# A nanobody against a secreted Synechococcus protein

Our target was a putative conserved secreted protein from Synechococcus sp. NOUM97013, possibly just one domain of it.

Target sequence: MRNQGIDSSKELINIGSQRKDSMKRIFLLCSLIALGSSPALARPWVYLTSFSYGGTGEQCLGAARSALANAGFTREEYTSRFDNQKGGLVEALLTNAPVRAKIECDPKLGITSLAVSGLNNDLTYEKYMELFKAEW

Starting nanobody, numbered sequentially rather than by an antibody scheme: QVQLVESGGGLVQAGGSLRLSCAASGSTSSIYKTGWYRQAPGKERELVAAINTENGKTYYADSVKGRFTISRDNAKNTVYLQMNSLKPEDTAVYYCAARDLETPLRYWGQGTQVTVSS

Computed backbone of the complex, before any changes:
Amino acid sequence: MRNQGIDSSKELINIGSQRKDSMKRIFLLCSLIALGSSPALARPWVYLTSFSYGGTGEQCLGAARSALANAGFTREEYTSRFDNQKGGLVEALLTNAPVRAKIECDPKLGITSLAVSGLNNDLTYEKYMELFKAEW
Amino acid sequence: QVQLVESGGGLVQAGGSLRLSCAASGSTSSIYKTGWYRQAPGKERELVAAINTENGKTYYADSVKGRFTISRDNAKNTVYLQMNSLKPEDTAVYYCAARDLETPLRYWGQGTQVTVSS
């Protein structure tokens, strides 16, 4: 059968394209489940740093919101203010990918803390560096 | 290590102009942003203007837009702040600060006094 009429490199191993990508993906998932194993847990990547910000806490929060927007973090936006509404926390998800960023402006220490987490290492690092290099 | 030295501060009448200089020396190849900050007595230090040395993009605080211009001379490793139409409320100690890609810390200059009299 594989050697006679059907290209077995395409179907039996479920490597590469078959007729439809959705059927290939479903078949691969069923094969994993049929081996009696649970689906693998997602492995998140996390990048974290802290650095001084030079201006006011309000300037830091404004910079944080602008940095998130400019980098494409526009889903599930949340802002929480600290300490007499100076400084606070801003967070959001990347619009089209499972990447989250959280930024804290600590007005007592004058420090920005930046965390970016995601399921794709290259994209998560790229977005982490984009936020790190923003106007702080 | 990076060292920053400010110069060009002084006393000036309202409506006058000053040009501040921030000369950088040391391991400057990874510096990607330089900014001017100011602090008046009893107030928080605030960002006044900044320039991204990789793409030349600038930032200005609302209080100085249209009056102040930040610029750089990469050959001299120097960033300038041209301050025009100065007002008494511009009176402060002005600091330059630089960020680089390799350290989370910001390098600061010693500060230069700007005093605007009416």
């Amino acid at each position: 059968m594989r050697n006679q009429g059907i290209d077995s490199s395409k179907e039996l191993i479920n490597i590469g394209s078959q007729r439809k990508d959705s059927m290939k993906r479903i078949f691969l998932l069923c094969s994993l489940i049929a081996l009696g194993s649970s689906p693998a847990l997602a492995r998140p990547w996390v990048y974290l740093t802290s650095f001084s910000y030079g201006g006011t806490g309000e300037q830091c929060l404004g910079a944080a919101r602008s940095a998130l927007a400019n980098a494409g973090f526009t889903r599930e936006e949340y802002t929480s203010r600290f300490d007499n509404q100076k400084g606070g926390l801003v967070e959001a998800l990347l619009t089209n990918a499972p990447v989250r960023a959280k930024i804290e402006c600590d007005p007592k220490l004058g420090i920005t803390s930046l965390a970016v987490s995601g399921l794709n290492n290259d994209l998560t690092y790229e977005k982490y560096m984009e936020l790190f290099k923003a106007e702080w | 290590q990076v060292q920053l030295v400010e110069s060009g501060g002084g006393l000036v009448q309202a409506g006058g102009s000053l040009r501040l200089s921030c000369a950088a020396s040391g391991s400057t190849s990874s510096i990607y942003k330089t900014g001017w900050y100011r602090q008046a007595p009893g107030k928080e230090r605030e960002l006044v203007a900044a320039i991204n040395t990789e793409n030349g993009k600038t930032y200005y605080a609302d209080s100085v837009k249209g009056r102040f211009t930040i610029s750089r001379d990469n050959a001299k490793n120097t960033v300038y702040l041209q301050m025009n139409s100065l007002k008494p409320e511009d009176t402060a100690v002005y600091y330059c600060a630089a960020r680089d890609l390799e350290t989370p810390l910001r390098y600061w200059g010693q500060g230069t006094q700007v005093t605007v009299s009416s």

The site spanned the target's strand residues Phe51 and Ser52, the stretch from Tyr53 to Gln59, Lys86, and the tail from Phe132 to Trp136. Initially, the binder's framework lay along the middle stretch, CDR1 and CDR2 met the tail, and CDR3 reached both tail and strand.

Nobody measured binding here; every structure and outcome came from a predictive model. Each mutant was built on the best design so far and compared with it.

## The loops facing the tail and strand

We began with Ala50→Pro in CDR2, which was classed as affinity-reducing in the prediction. Alanine had only grazed the target's Glu135, yet with proline the model could not place the binder reliably. Proline restricts the backbone and lacks an amide hydrogen, so it may have disturbed the local fold.

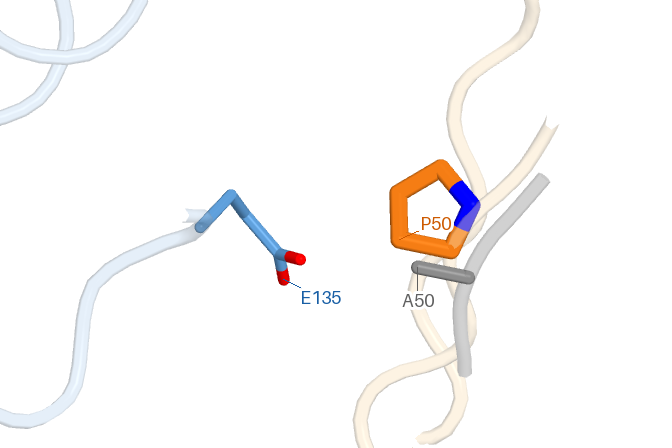
Ala50→Pro beside the target's Glu135, with the old side chain gray, the new one orange and target residues blue. Each close-up shows one of several predicted models, with close polar atoms joined by dashes; the text counts only contacts that most of the models share.

Next came Thr28→Ile in CDR1, with Leu101→Arg and Leu105→Glu in CDR3. If I had to sum up the prediction, it was far better. Where Leu105 had made no lasting contact, glutamate lay against the target's Phe51 and hydrogen-bonded to the side chain and backbone of Ser52. Position 28 stayed off the interface, and Arg101 only brushed the target's Lys133, where leucine had rested. A polar partner plausibly suited the exposed strand, but no substitution was isolated. All three were carried forward.

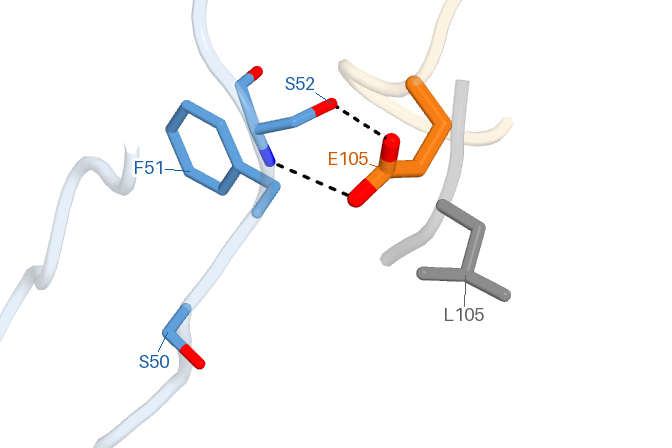
Leu105→Glu with the target's Ser50, Phe51 and Ser52.

Per the model, Lys33→Gly in CDR1 probably lowered affinity. Lysine had formed a salt bridge with the target's Glu135, and glycine had no side chain to offer. Other contacts shifted too, but the simplest reading was that this acidic spot favored a positive partner.

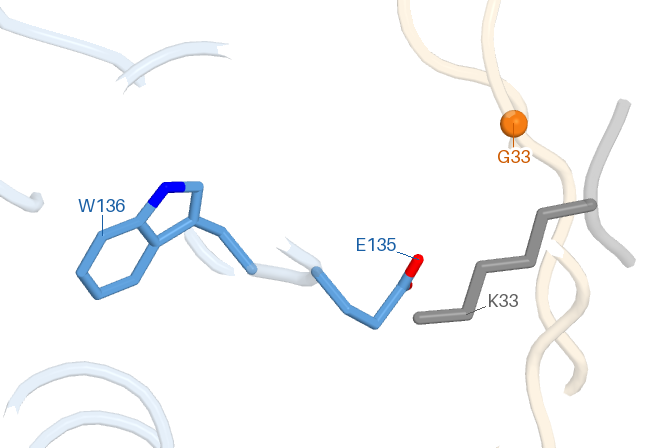
Lys33→Gly near the target's Glu135 and Trp136.

The mutant combining Tyr59→Leu in CDR2 with Arg101→Tyr and Glu102→Ile in CDR3 was predicted to be strongly affinity-reducing. The original residues had only skimmed the target's Gln59, Lys133 and Phe132, respectively. The mutant yielded no trustworthy binding geometry, which such light contacts did not explain.

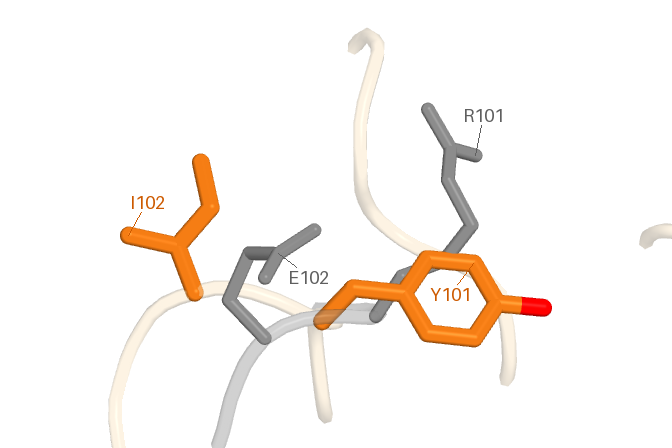
Arg101→Tyr and Glu102→Ile laid onto the earlier design's pose, with no target residue close enough to draw.

For Arg99→Lys in CDR3, my one-word summary of the prediction was better. Arginine had hydrogen-bonded to the backbone of the target's Ala134; lysine lost that bond and lightly touched Trp136, while the binder's Arg45 settled against the target's Gly54. A slimmer side chain with the same charge may have fitted more easily, though the contacts gave no clear reason. Lys99 was kept.

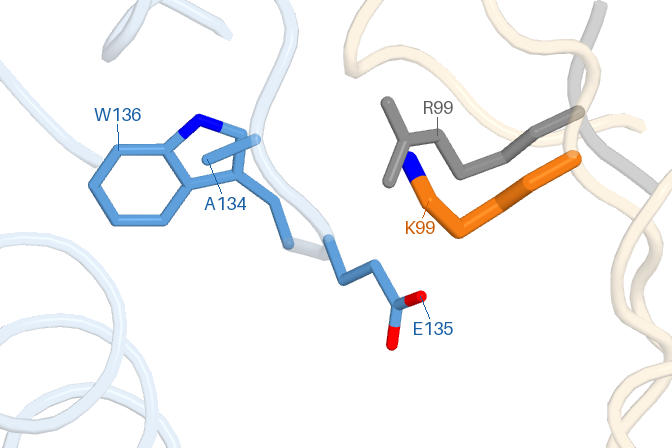
Arg99→Lys with the target's Ala134, Glu135 and Trp136.

The model suggested that Glu102→Ile, Pro104→Tyr and Glu105→Asp together weakened binding. By now Glu102 had a salt bridge to the target's Lys133, which isoleucine could not make. Pro104 had nestled against the target's aromatic Phe51, Phe132 and Trp136, whereas tyrosine met Phe132 and Lys133. The shorter Asp105 lost the strand contacts. Any of these losses could have mattered.

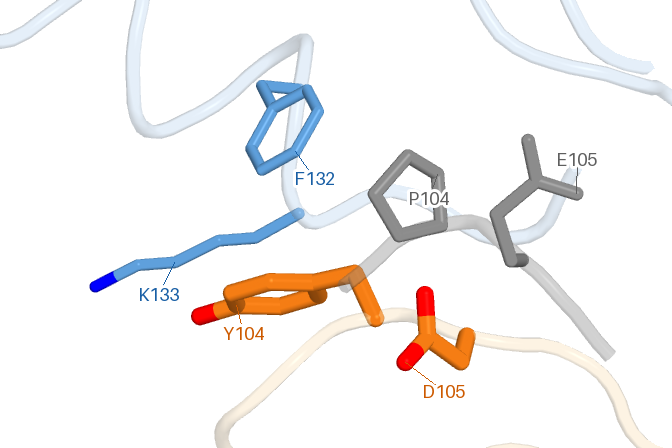
Pro104→Tyr and Glu105→Asp near the target's Phe132 and Lys133, with the old binder laid onto the new pose.

Then came Tyr32→Ala and Thr34→Val in CDR1, with Asn52→Lys in CDR2; the predicted class was affinity-enhancing. Asparagine had hardly reached the target's Glu135, but the longer, positive lysine formed a salt bridge with it. Ala32 gave up tyrosine's contact with that glutamate, and position 34 stayed clear of the target. Elsewhere, the binder's Thr103 gained contact with the target's Phe132, and Glu105 let go of the strand. The salt bridge was a plausible contributor, though never tested alone. This became the best design so far.

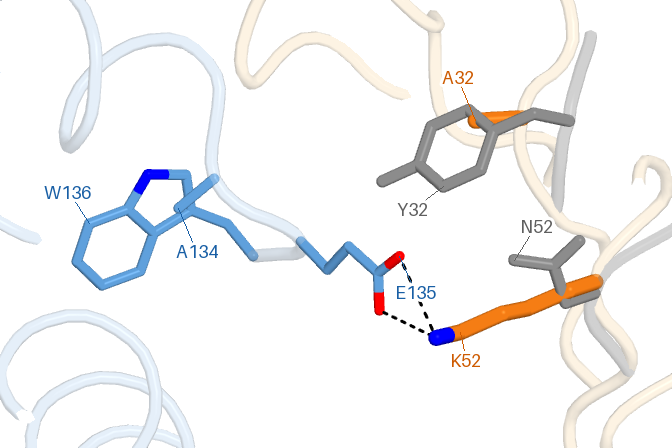
Asn52→Lys and Tyr32→Ala with the target's Ala134, Glu135 and Trp136.

## CDR3 and the aromatic patch

For Tyr59→Ile, Arg101→Ser and Arg106→Asn, the forecast in brief was much worse. The binder's Arg106 had hydrogen-bonded to the backbone of the target's Trp136; asparagine merely grazed Gly54. Ile59 lost a faint contact, and Ser101 kept one. Notice that Glu105 regained its bonds to the target's Ser52 without rescuing the design.

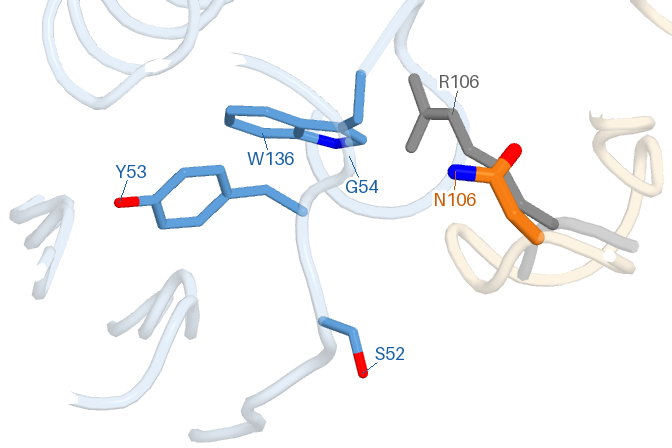
Arg106→Asn with the target's Ser52, Tyr53, Gly54 and Trp136.

According to the model, Glu54→Gly in CDR2, with Glu102→Asp and Pro104→Ile, probably cut affinity sharply. Position 54 had no stable contact either way, and Asp102 preserved the salt bridge to the target's Lys133. Ile104 still met Phe51 and Phe132 but lost Trp136, as did the binder's Lys99. I suspected a poorer fit against the aromatic rings, although glycine could also have loosened CDR2.

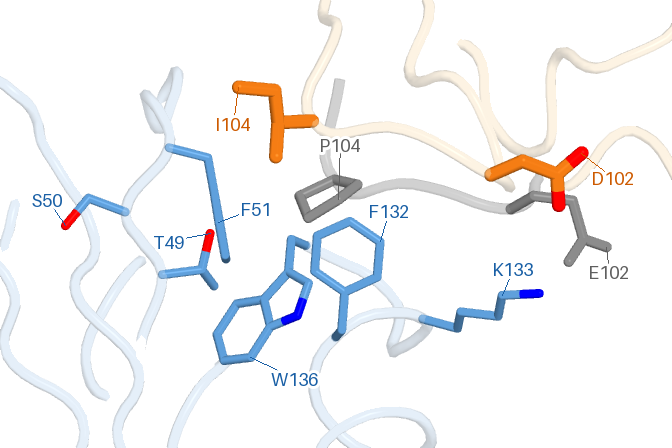
Pro104→Ile and Glu102→Asp with target residues including Phe51, Phe132, Lys133 and Trp136.

The mutant carrying Lys33→Met, Thr53→Ser and Pro104→Ile fell in the strongly affinity-reducing class of predictions. Methionine lost lysine's light contacts with the target's Glu135 and Trp136, and position 53 in CDR2 remained out of contact. Again Ile104 missed Trp136, and the binder's Thr103 left Phe132. The repetition hinted that proline's compact ring held this loop in shape.

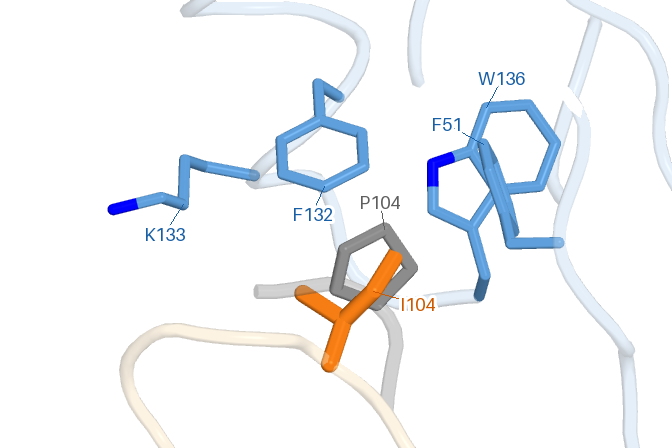
Pro104→Ile with the target's Phe51, Phe132, Lys133 and Trp136.

Summing up Arg106→Tyr on its own, I'd have called it far worse in the model. Tyrosine kept the hydrogen bond to the target's Trp136 backbone and even lay against that residue, while the binder's Lys99 traded Trp136 for a bond to Ala134. These contacts hardly explained the drop. Perhaps arginine's charge mattered, since Trp136 ended the modelled chain, where a negative carboxylate would sit.

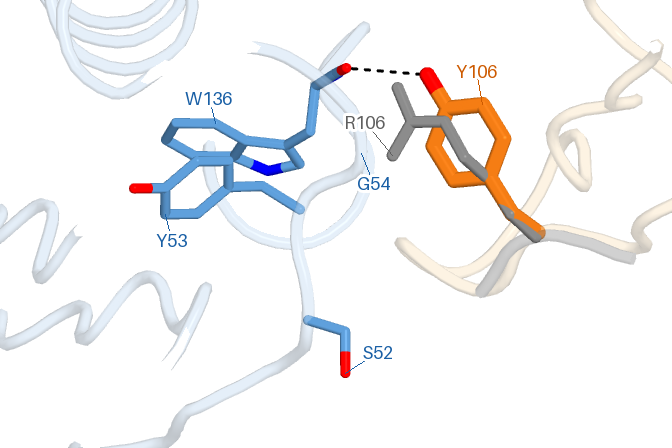
Arg106→Tyr with the target's Ser52, Tyr53, Gly54 and Trp136.

Per the model, Glu102→Val, Pro104→Trp and Arg106→Val likely reduced affinity a great deal. Val102 lost the salt bridge to the target's Lys133, and Val106 rested on Ser52 instead of bonding to Trp136. Despite its size, Trp104 retained only Phe132 among proline's aromatic partners. Added hydrophobic surface apparently did not replace specific pairings.

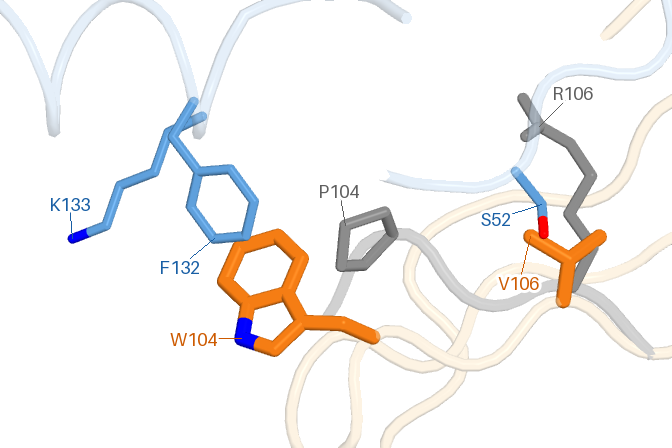
Pro104→Trp and Arg106→Val near the target's Ser52, Phe132 and Lys133, with the old binder laid onto the new pose.

Thr103→Arg, Pro104→Leu and Glu105→Arg together were computed to be strongly affinity-reducing. Arg103 left the target's Phe132 and hydrogen-bonded along Thr49, Ser50 and Ser52. Leu104 moved to Ser50 and Phe51, and position 105, previously free, brushed Ser52. The loop seemed to have exchanged the tail for the strand, and its new hydrogen bonds did not compensate.

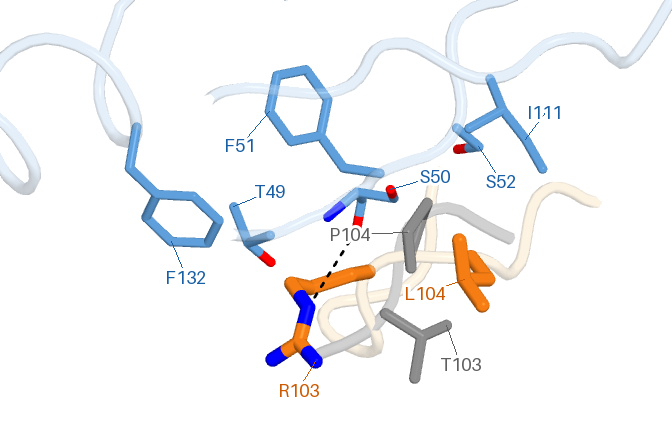
Pro104→Leu and Thr103→Arg with target residues including Thr49, Ser50, Phe51, Ser52 and Phe132, the old binder laid onto the new pose.

## Polar contacts around the tail

With Lys52→Leu, Tyr59→Leu and Arg106→Ser, my shorthand for the prediction was much worse. The substitutions removed the positive side chains that had engaged the target's Glu135 and Trp136, plus a ring that had skimmed Gln59. No dependable complex emerged, so there were no new contacts to interpret.

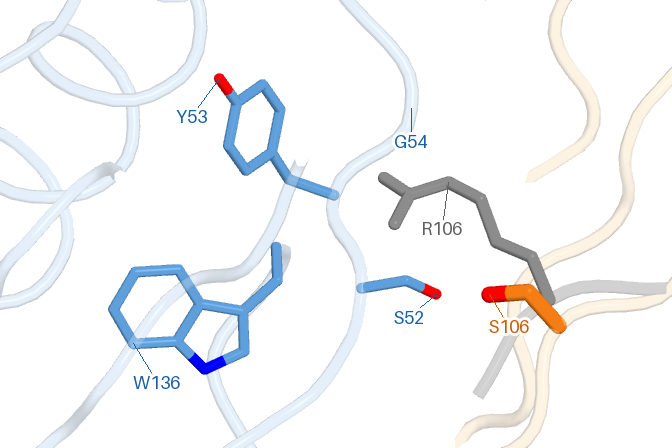
Arg106→Ser laid onto the earlier design's pose, with the target's Ser52, Tyr53, Gly54 and Trp136.

The model indicated that Arg106→Gly alone probably lowered affinity steeply. The side chain that had reached the target's Trp136 was gone, and the binder's placement became uncertain. Glycine's flexibility may have contributed, but every replacement tried here had also removed the positive charge.

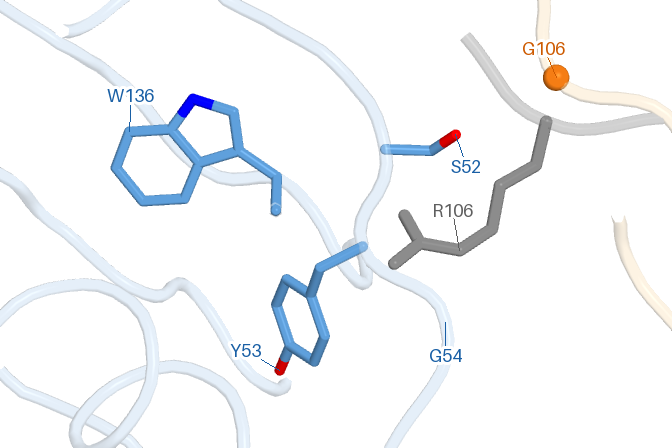
Arg106→Gly laid onto the earlier design's pose, with the target's Ser52, Tyr53, Gly54 and Trp136.

For Lys52→Leu, Tyr59→Glu and Glu102→Tyr, the predicted classification was strongly affinity-reducing. Leu52 and Tyr102 only grazed their former salt-bridge partners, the target's Glu135 and Lys133, and Glu59 made no lasting contact. Some framework contacts disappeared too. Lost charge pairing was a likely cause, though the shares could not be separated.

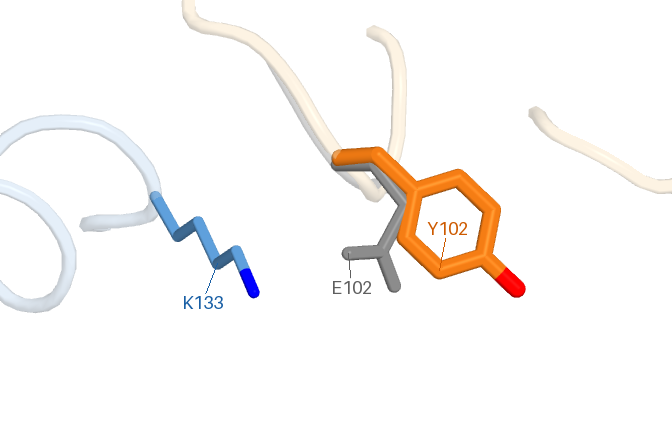
Glu102→Tyr beside the target's Lys133.

## What this target wants from a binder

The best design overall carried Thr28→Ile, Tyr32→Ala, Thr34→Val, Asn52→Lys, Arg99→Lys, Leu101→Arg and Leu105→Glu. It was predicted to be far better than the start, with a confidently modelled interface.

Its sequence: QVQLVESGGGLVQAGGSLRLSCAASGSISSIAKVGWYRQAPGKERELVAAIKTENGKTYYADSVKGRFTISRDNAKNTVYLQMNSLKPEDTAVYYCAAKDRETPERYWGQGTQVTVSS

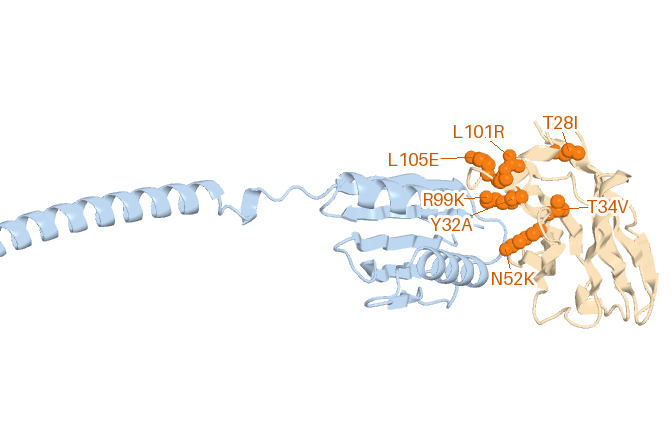
The whole final complex, with the target pale blue, the binder pale orange and side chains that differ from the start as orange spheres.

The predictions favored a framework that hugged the target from Tyr53 to Gln59. The binder's Tyr37 and Trp108 covered the glycine-rich loop, Glu44 and Glu46 lay against the target's Thr56, and Glu44, Arg45 and Leu47 supplied hydrogen bonds. These positions were never varied.

At the tail, they favored complementary charges: the binder's Lys52 opposite Glu135, Glu102 opposite Lys133, and Arg106 at the Trp136 backbone. At the aromatic patch, they favored compact Pro104, with Thr103 against Phe132 and Lys99 against Trp136. Single substitutions supported Arg106, Lys99 and, in an earlier design, Lys33; the case for Lys52, Glu102 and Pro104 rested on contacts and combined changes.

The predictions argued against proline at binder position 50, removing those charges, enlarging residue 104, or gaining strand contacts at the tail's expense. Replacing the binder's Tyr59 also accompanied large predicted losses, although never in isolation.